Biochemist: What is the starting design, and how does it sit? We have a 91-residue minibinder against holo-[acyl-carrier-protein] synthase from a Verrucomicrobiales bacterium.

Target: MIVGTGLDIIDVERVRAIHQRWGDRFLSRFLGDAEKAYFCAAADPAPGIAARFAAKEAVSKALGTGIGGRVGWHDIEIANEPSGRPNVTLQAGALEVLQELGGRQVLISLSHSQGQAAAMAVIEG

Starting binder: SMKELLKKIIKEVKKLSQEEFEGLLDKIKGEALNNMDGDAALEVFEELEKVIEEAKKNNFSPEVIEKSRKKLNKFFSKVLKREIKKDKKKQ

Folding the sequences together gives this model.
């Protein structure tokens, strides 16, 4: 049933500082165009950006690989349903690893509080 | 300093073979990952982007340029994860 889990917690202010310094170059390294567009109208995008960073880390941990080898940042796409519920789509190396694990889908939960963003990932097989 | 070295490399990139260029970038990335704090390593990333752009202007093959950019992106990912996970303000 569950074939993998991952958790990640990060400091929103660290993410804010890097985003302020590097702008789109930072976002483009781990977010696709659709993901970046989600933050276009946000008054303060840093918590949401941090949550997505944490989510991609958590997913990569649930896959058992981490980010950098077989699984890249862009292999993992996070979108929001109209309800606001996040969902995950995997491609390329991340999808291959999911299939090798016998996984059928990845579920995530995101939270942010008091300057920290957290994400949990569960792989259901 | 690494910044002064990188500025010198930018001025002389046209004199490097493509293999020498690749080897030099790998050495610099390794040095930054092993021996520099996060802020210094981020500055190395920025300078390495400039070095790759200069190589492109000096007609290095698209294959070498793309390979170098992929490696630079991997280096950036390692620096970024280290920097974001480093919670020294809270500790």
């Amino acid at each position: 049933m569950i074939v993998g889990t991952g958790l990640d917690i990060i400091d929103v202010e660290r993410v804010r500082a890097i985003h302020q310094r590097w702008g789109d170059r930072f976002l483009s390294r781990f977010l696709g165009d659709a993901e970046k567009a989600y933050f276009c109208a946000a008054a303060d995008p840093a918590p949401g950006i941090a949550a997505r960073f944490a989510a991609k880390e958590a997913v990569s941990k649930a896959l058992g690989t981490g980010i950098g080898g077989r699984v890249g940042w862009h292999d993992i796409e996070i979108a929001n349903e109209p309800s606001g519920r996040p969902n995950v789509t995997l491609q390329a190396g991340a999808l291959e690893v999911l299939q090798e694990l016998g996984g059928r889908q990845v579920l995530i939960s995101l939270s942010h509080s008091q300057g920290q963003a957290a994400a949990m990932a569960v792989i259901e097989g | 300093s690494m910044k002064e070295l990188l500025k010198k490399i930018i001025k002389e990139v046209k004199k490097l073979s493509q293999e020498e260029f690749e080897g030099l970038l790998d050495k610099i990335k390794g040095e930054a990952l092993n021996n520099m704090d996060g802020d210094a390593a981020l500055e190395v990333f920025e300078e390495l982007e400039k070095v790759i752009e200069e190589a492109k202007k000096n007609n290095f093959s698209p294959e070498v340029i793309e390979k170098s950019r992929k490696k630079l992106n991997k280096f950036f990912s390692k620096v970024l994860k280290r920097e974001i996970k480093k919670d020294k303000k809270k500790q």

Structural biologist: All the structures and binding changes here are computed, not measured. The binder's fourth helix lays Phe76, Leu80 and Ile84 on a hydrophobic patch that includes the target's Ile18, Phe26 and Phe53, while its Lys85 pairs with target Asp8. From the third helix, Leu42 meets target Trp22, and Glu49 pairs with target Arg25 and Arg29.

Biochemist: What do L42F and S77T together do to binding?

Structural biologist: They are predicted to enhance it, so this mutant becomes the running best. In the third helix, the larger Phe42 keeps target Trp22 and also reaches Arg25. In the fourth, Thr77 retains serine's hydrogen bond to target Trp73 and adds contact with Ile67. Either gain could be responsible.

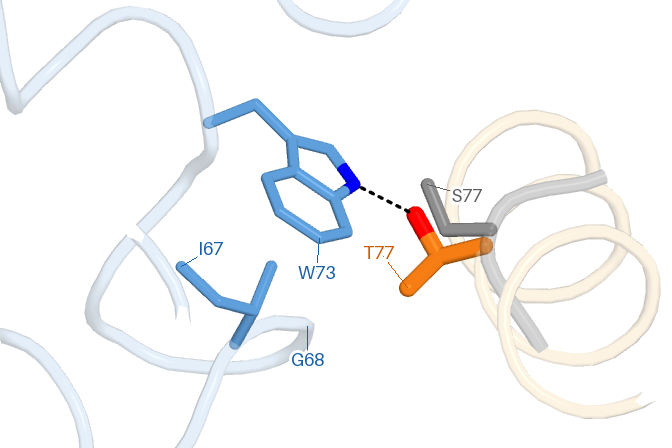
S77T beside target Ile67, Gly68 and Trp73, with the old side chain gray, the new one orange and target residues blue. In every panel, a dashed line is a polar contact in that particular model; the description keeps to bonds found in a majority of the models.

Biochemist: Does the mutant with V79H and K81L retain less affinity than the running best?

Structural biologist: Yes, far less is predicted, and it cannot be placed reliably. Val79 only grazed target Trp22, but Lys81 had a salt bridge to target Glu57 and a hydrogen bond to the Ile67 backbone. Leucine can make neither, a plausible cost.

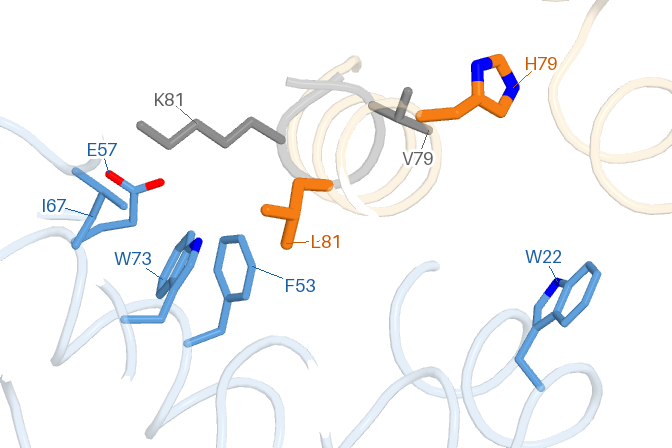
K81L and V79H with target Trp22, Phe53, Glu57, Ile67 and Trp73.

Biochemist: Does D39E with K86M outperform the running best?

Structural biologist: No, it is predicted to underperform. In the third helix, the longer Glu39 keeps the salt bridge to target Arg21 but loses aspartate's hydrogen bond to Trp22. Methionine at loop position 86 removes a like charge near target Arg14, but also most of that contact.

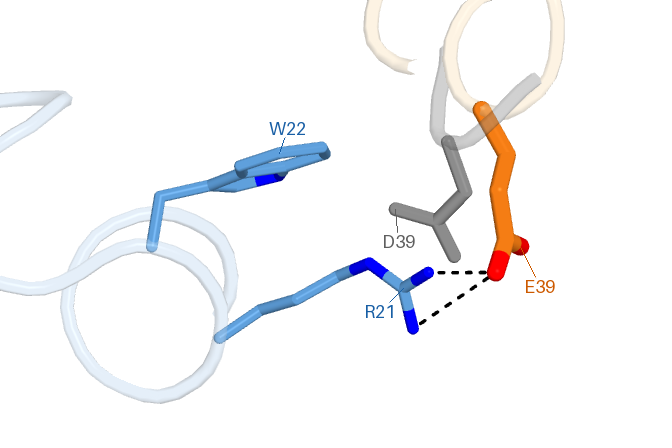
D39E with target Arg21 and Trp22.

Biochemist: Is Q18D with V79I an improvement?

Structural biologist: Yes, a predicted improvement, and both carry forward. Binder position 18, in the second helix, has no steady target contact either way. Ile79 rests against target Trp22, which valine hardly reached, so it is the likelier contributor, although neighbouring contacts shift too.

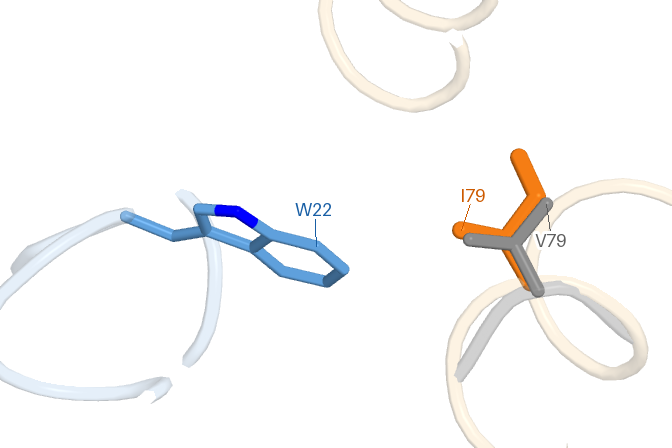
V79I with target Trp22.

Biochemist: Do K70Q and N73T leave the target bound more firmly?

Structural biologist: Yes, more firmly in the prediction, giving a new running best. The binder's Lys70 skimmed target Gly68, and its Asn73 had no steady partner by now. Gln70 lies against target Gly69 and Thr73 against Gly68. Glycines leave the backbone exposed, which may suit these neutral side chains.

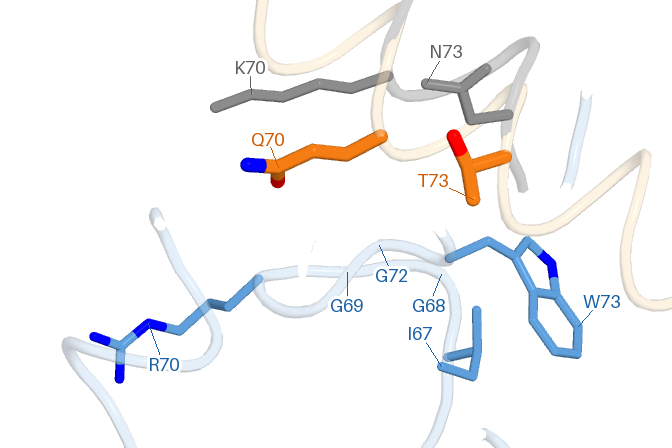
N73T and K70Q along the target stretch from Ile67 to Trp73.

Biochemist: How do Q70R and K85Y affect the favourability of binding?

Structural biologist: It is predicted to go down. The binder's Arg70 only brushes the glycine loop. Tyr85 gains contact with target Ile10 and Phe53, but trades the Asp8 salt bridge for a hydrogen bond. The added surface apparently does not cover the losses.

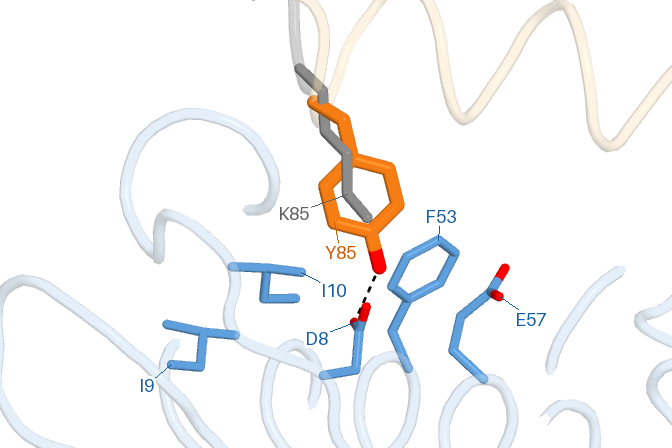
K85Y with target Asp8, Ile9, Ile10, Phe53 and Glu57.

Biochemist: What do F45N and Q70D do?

Structural biologist: They greatly impair predicted binding. The third helix's Phe45 lay against target Arg29, and asparagine substitutes a hydrogen bond. Asp70 still touches target Gly69, but binder Glu46 loses its salt bridge to Arg29. An aromatic ring may serve that arginine better than a small polar group.

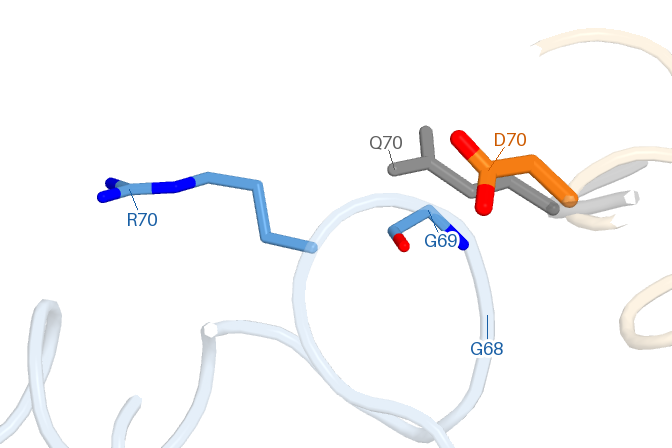
Q70D with target Gly68, Gly69 and Arg70.

Biochemist: Does combining L80W, I84W and K85H leave less affinity?

Structural biologist: Yes, far less is expected. Trp80 loses leucine's contacts with target Trp22 and Phe53. Trp84 picks up target Ile10 and Arg14 but loses Ile18, and His85 gives up the Asp8 salt bridge. The patch may not accommodate two tryptophans, though the lost charge could matter as much.

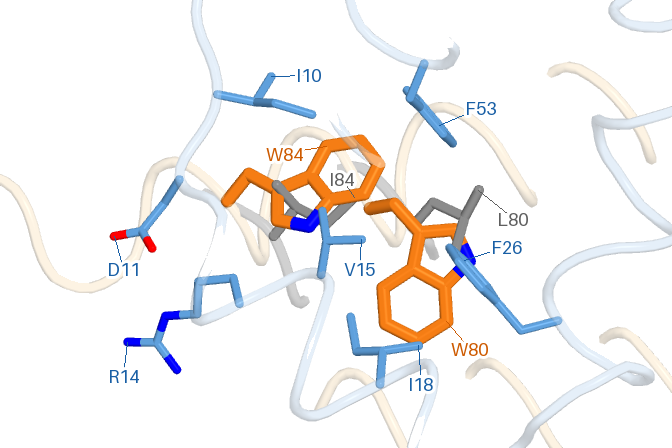
I84W and L80W with target Ile10, Asp11, Arg14, Val15, Ile18, Phe26 and Phe53.

Biochemist: Does E43I with E49S outperform the running best?

Structural biologist: No, it falls short in the prediction. Glu43 was only marginally near target Arg25, and isoleucine finds no steady partner. The clearer loss is Glu49's salt bridge to target Arg29, which short, neutral serine cannot replace.

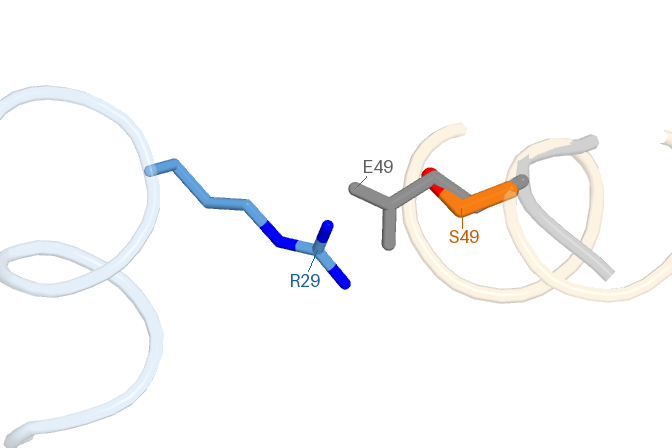
E49S with target Arg29.

Biochemist: Do F42K, K74F and F76H improve binding?

Structural biologist: No, they bring a large predicted regression, with no trustworthy placement. Previously Phe42 covered target Trp22 and Arg25, Lys74 touched Gly68, and Phe76 met Arg29 and Trp73. Losing both phenylalanines and putting lysine near the target's arginines could each hurt.

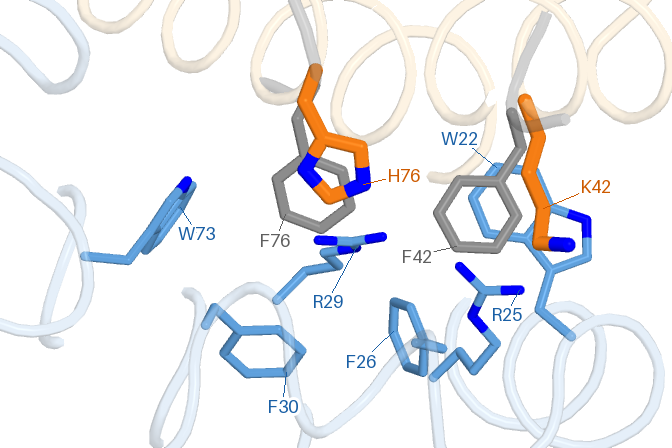
F76H and F42K with target Trp22, Arg25, Phe26, Arg29, Phe30 and Trp73.

Biochemist: Is the target held more firmly with E46M and E49D?

Structural biologist: No, less firmly, as modelled. Glu46 formed salt bridges with both target Arg25 and Arg29, whereas methionine merely leans on Arg25. Asp49 keeps its bridge to Arg29, so suspicion falls mainly on the lost charge at 46.

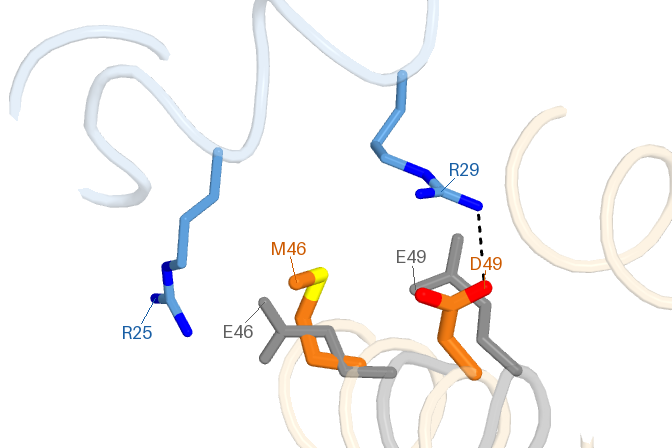
E46M and E49D with target Arg25 and Arg29.

Biochemist: How does favourability respond to I79F and K81H?

Structural biologist: The computed favourability drops. Phe79 touches target Trp22, as isoleucine did. His81 gains target Phe53 but turns the Glu57 salt bridge into a hydrogen bond. As with leucine earlier, giving up the positive charge at 81 may be the cost.

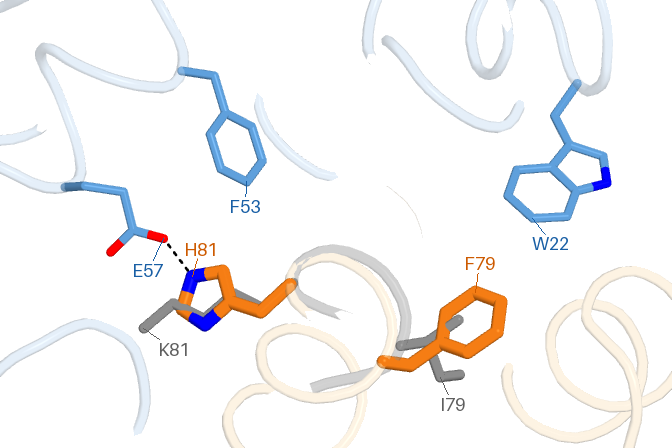
K81H and I79F with target Trp22, Phe53 and Glu57.

Biochemist: What is the effect of F45E and K85R?

Structural biologist: Predicted binding is much weaker. Glu45 forms a salt bridge with target Arg29, but that seems no substitute for the ring. Arg85 keeps the positive charge yet loses target Asp8. Charges that look complementary are no guarantee of a better fit.

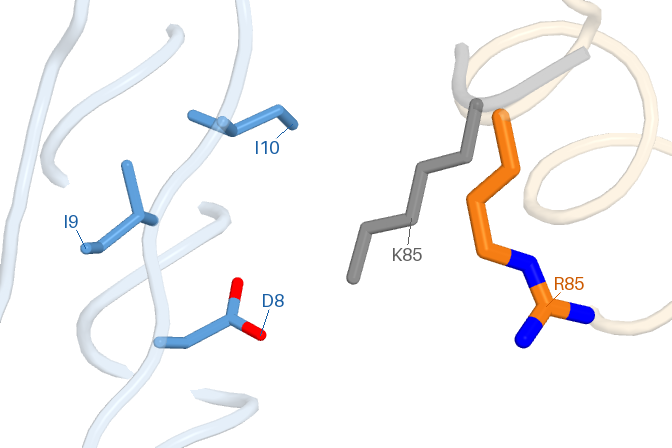
K85R with target Asp8, Ile9 and Ile10.

Biochemist: Does the mutant with F21L, L80A and K86G retain less affinity?

Structural biologist: No, it is predicted to hold more, and all three carry forward. Binder position 21 has no steady target contact either way. Of leucine's partners, target Ile18, Trp22, Phe26 and Phe53, Ala80 keeps only Phe53. However, binder Phe76 now reaches target Phe26 and Phe30, and Lys81 reaches Phe53, so the smaller residue may let its neighbours settle in. Gly86 removes a like charge near target Arg14, though methionine did that too in a mutant that lost. No one mutation can take the credit.

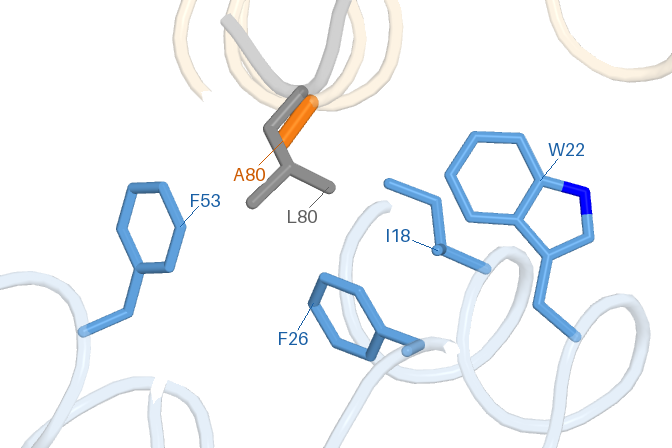
L80A with target Ile18, Trp22, Phe26 and Phe53.

Biochemist: Does K3V with K85Y outperform this running best?

Structural biologist: No, it is predicted to do far worse, and its position on the target is uncertain. Lys3, in the first helix, had no steady target contact. Tyrosine at 85 again cannot form the salt bridge to target Asp8, although the contacts do not explain why the drop is larger this time.

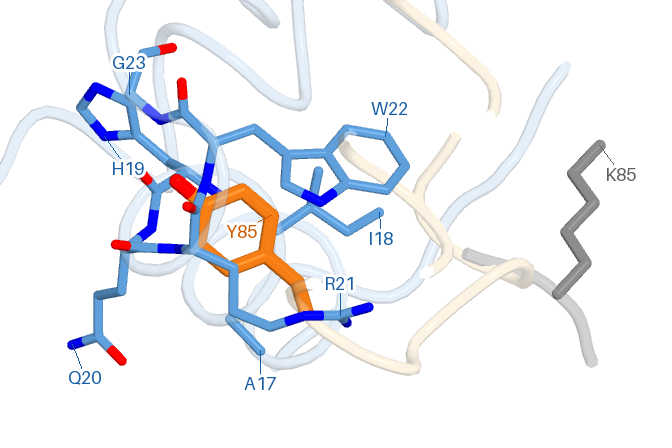
K85Y, with the mutant laid onto the earlier design's pose and target residues Ala17 to Gly23 drawn.

Biochemist: Are F42L and E46N an improvement?

Structural biologist: No, a large predicted regression. Leu42 keeps target Trp22 but loses Arg25, and Asn46 scarcely reaches the two arginines that glutamate paired with. Both mutations loosen the hold on Arg25, which may explain the size of the drop.

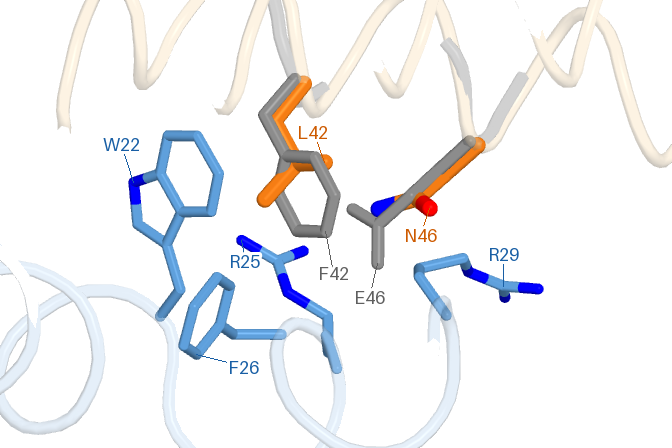
F42L and E46N with target Trp22, Arg25, Phe26 and Arg29.

Biochemist: Do F42E and Q70H bind the target more firmly?

Structural biologist: No, less firmly in the prediction. Glu42 keeps target Trp22 and forms salt bridges with Arg25 and Arg29, while His70 largely loses glutamine's contact with Gly69. The new bridges apparently cannot offset losing the ring, the loop contact, or both.

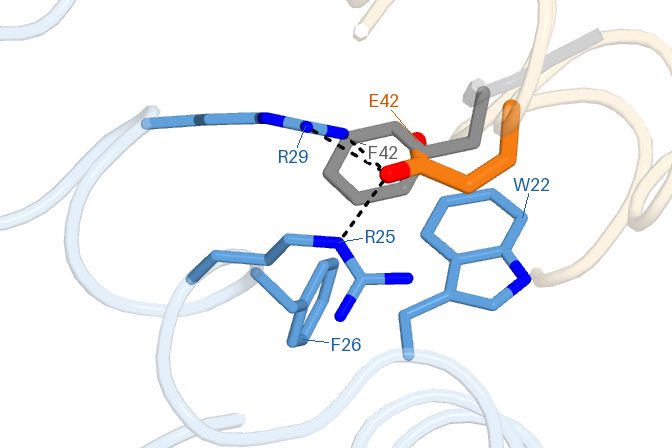
F42E with target Trp22, Arg25, Phe26 and Arg29.

Biochemist: Which design is best overall?

Structural biologist: The one carrying Q18D, F21L, L42F, K70Q, N73T, S77T, V79I, L80A and K86G. It is predicted to bind far better than the start, with a confidently modelled interface.

Its sequence: SMKELLKKIIKEVKKLSDEELEGLLDKIKGEALNNMDGDAAFEVFEELEKVIEEAKKNNFSPEVIEKSRQKLTKFFTKIAKREIKGDKKKQ

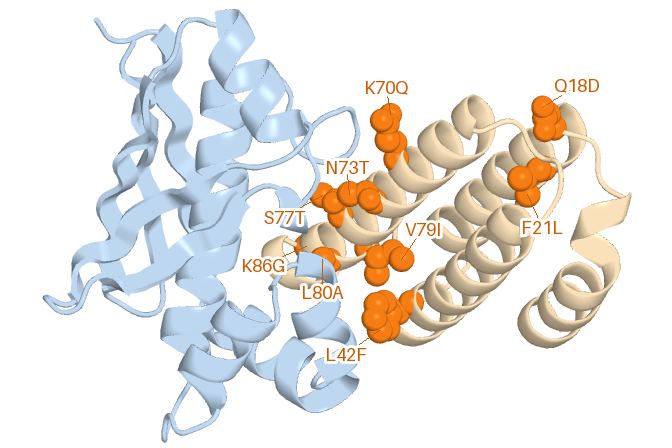
The final complex, with the target pale blue, the binder pale orange and side chains that differ from the start as orange spheres.

Biochemist: So what does this target want from a binder?

Structural biologist: Mutations always came in groups, so each preference is an inference. On the binder's third helix, the predictions favor rings and acids together: Phe42 and Phe45 against target Trp22, Arg25 and Arg29, Glu46 and Glu49 paired with those arginines, and Asp39 at Arg21.

On the fourth helix, they favor Phe76 and Ile84 on the hydrophobic patch, a small residue at 80, and Ile79 against target Trp22. Neutral Gln70 and Thr73 suit the target's glycine loop, and Thr77 suits its Trp73. Lys81 and Lys85 supply the charges for target Glu57 and Asp8, and every mutant replacing either fared worse.

The predictions argue against crowding the patch with tryptophans, stripping acids from beside the target's arginines, or exchanging the interface phenylalanines for polar residues, even when that adds a salt bridge.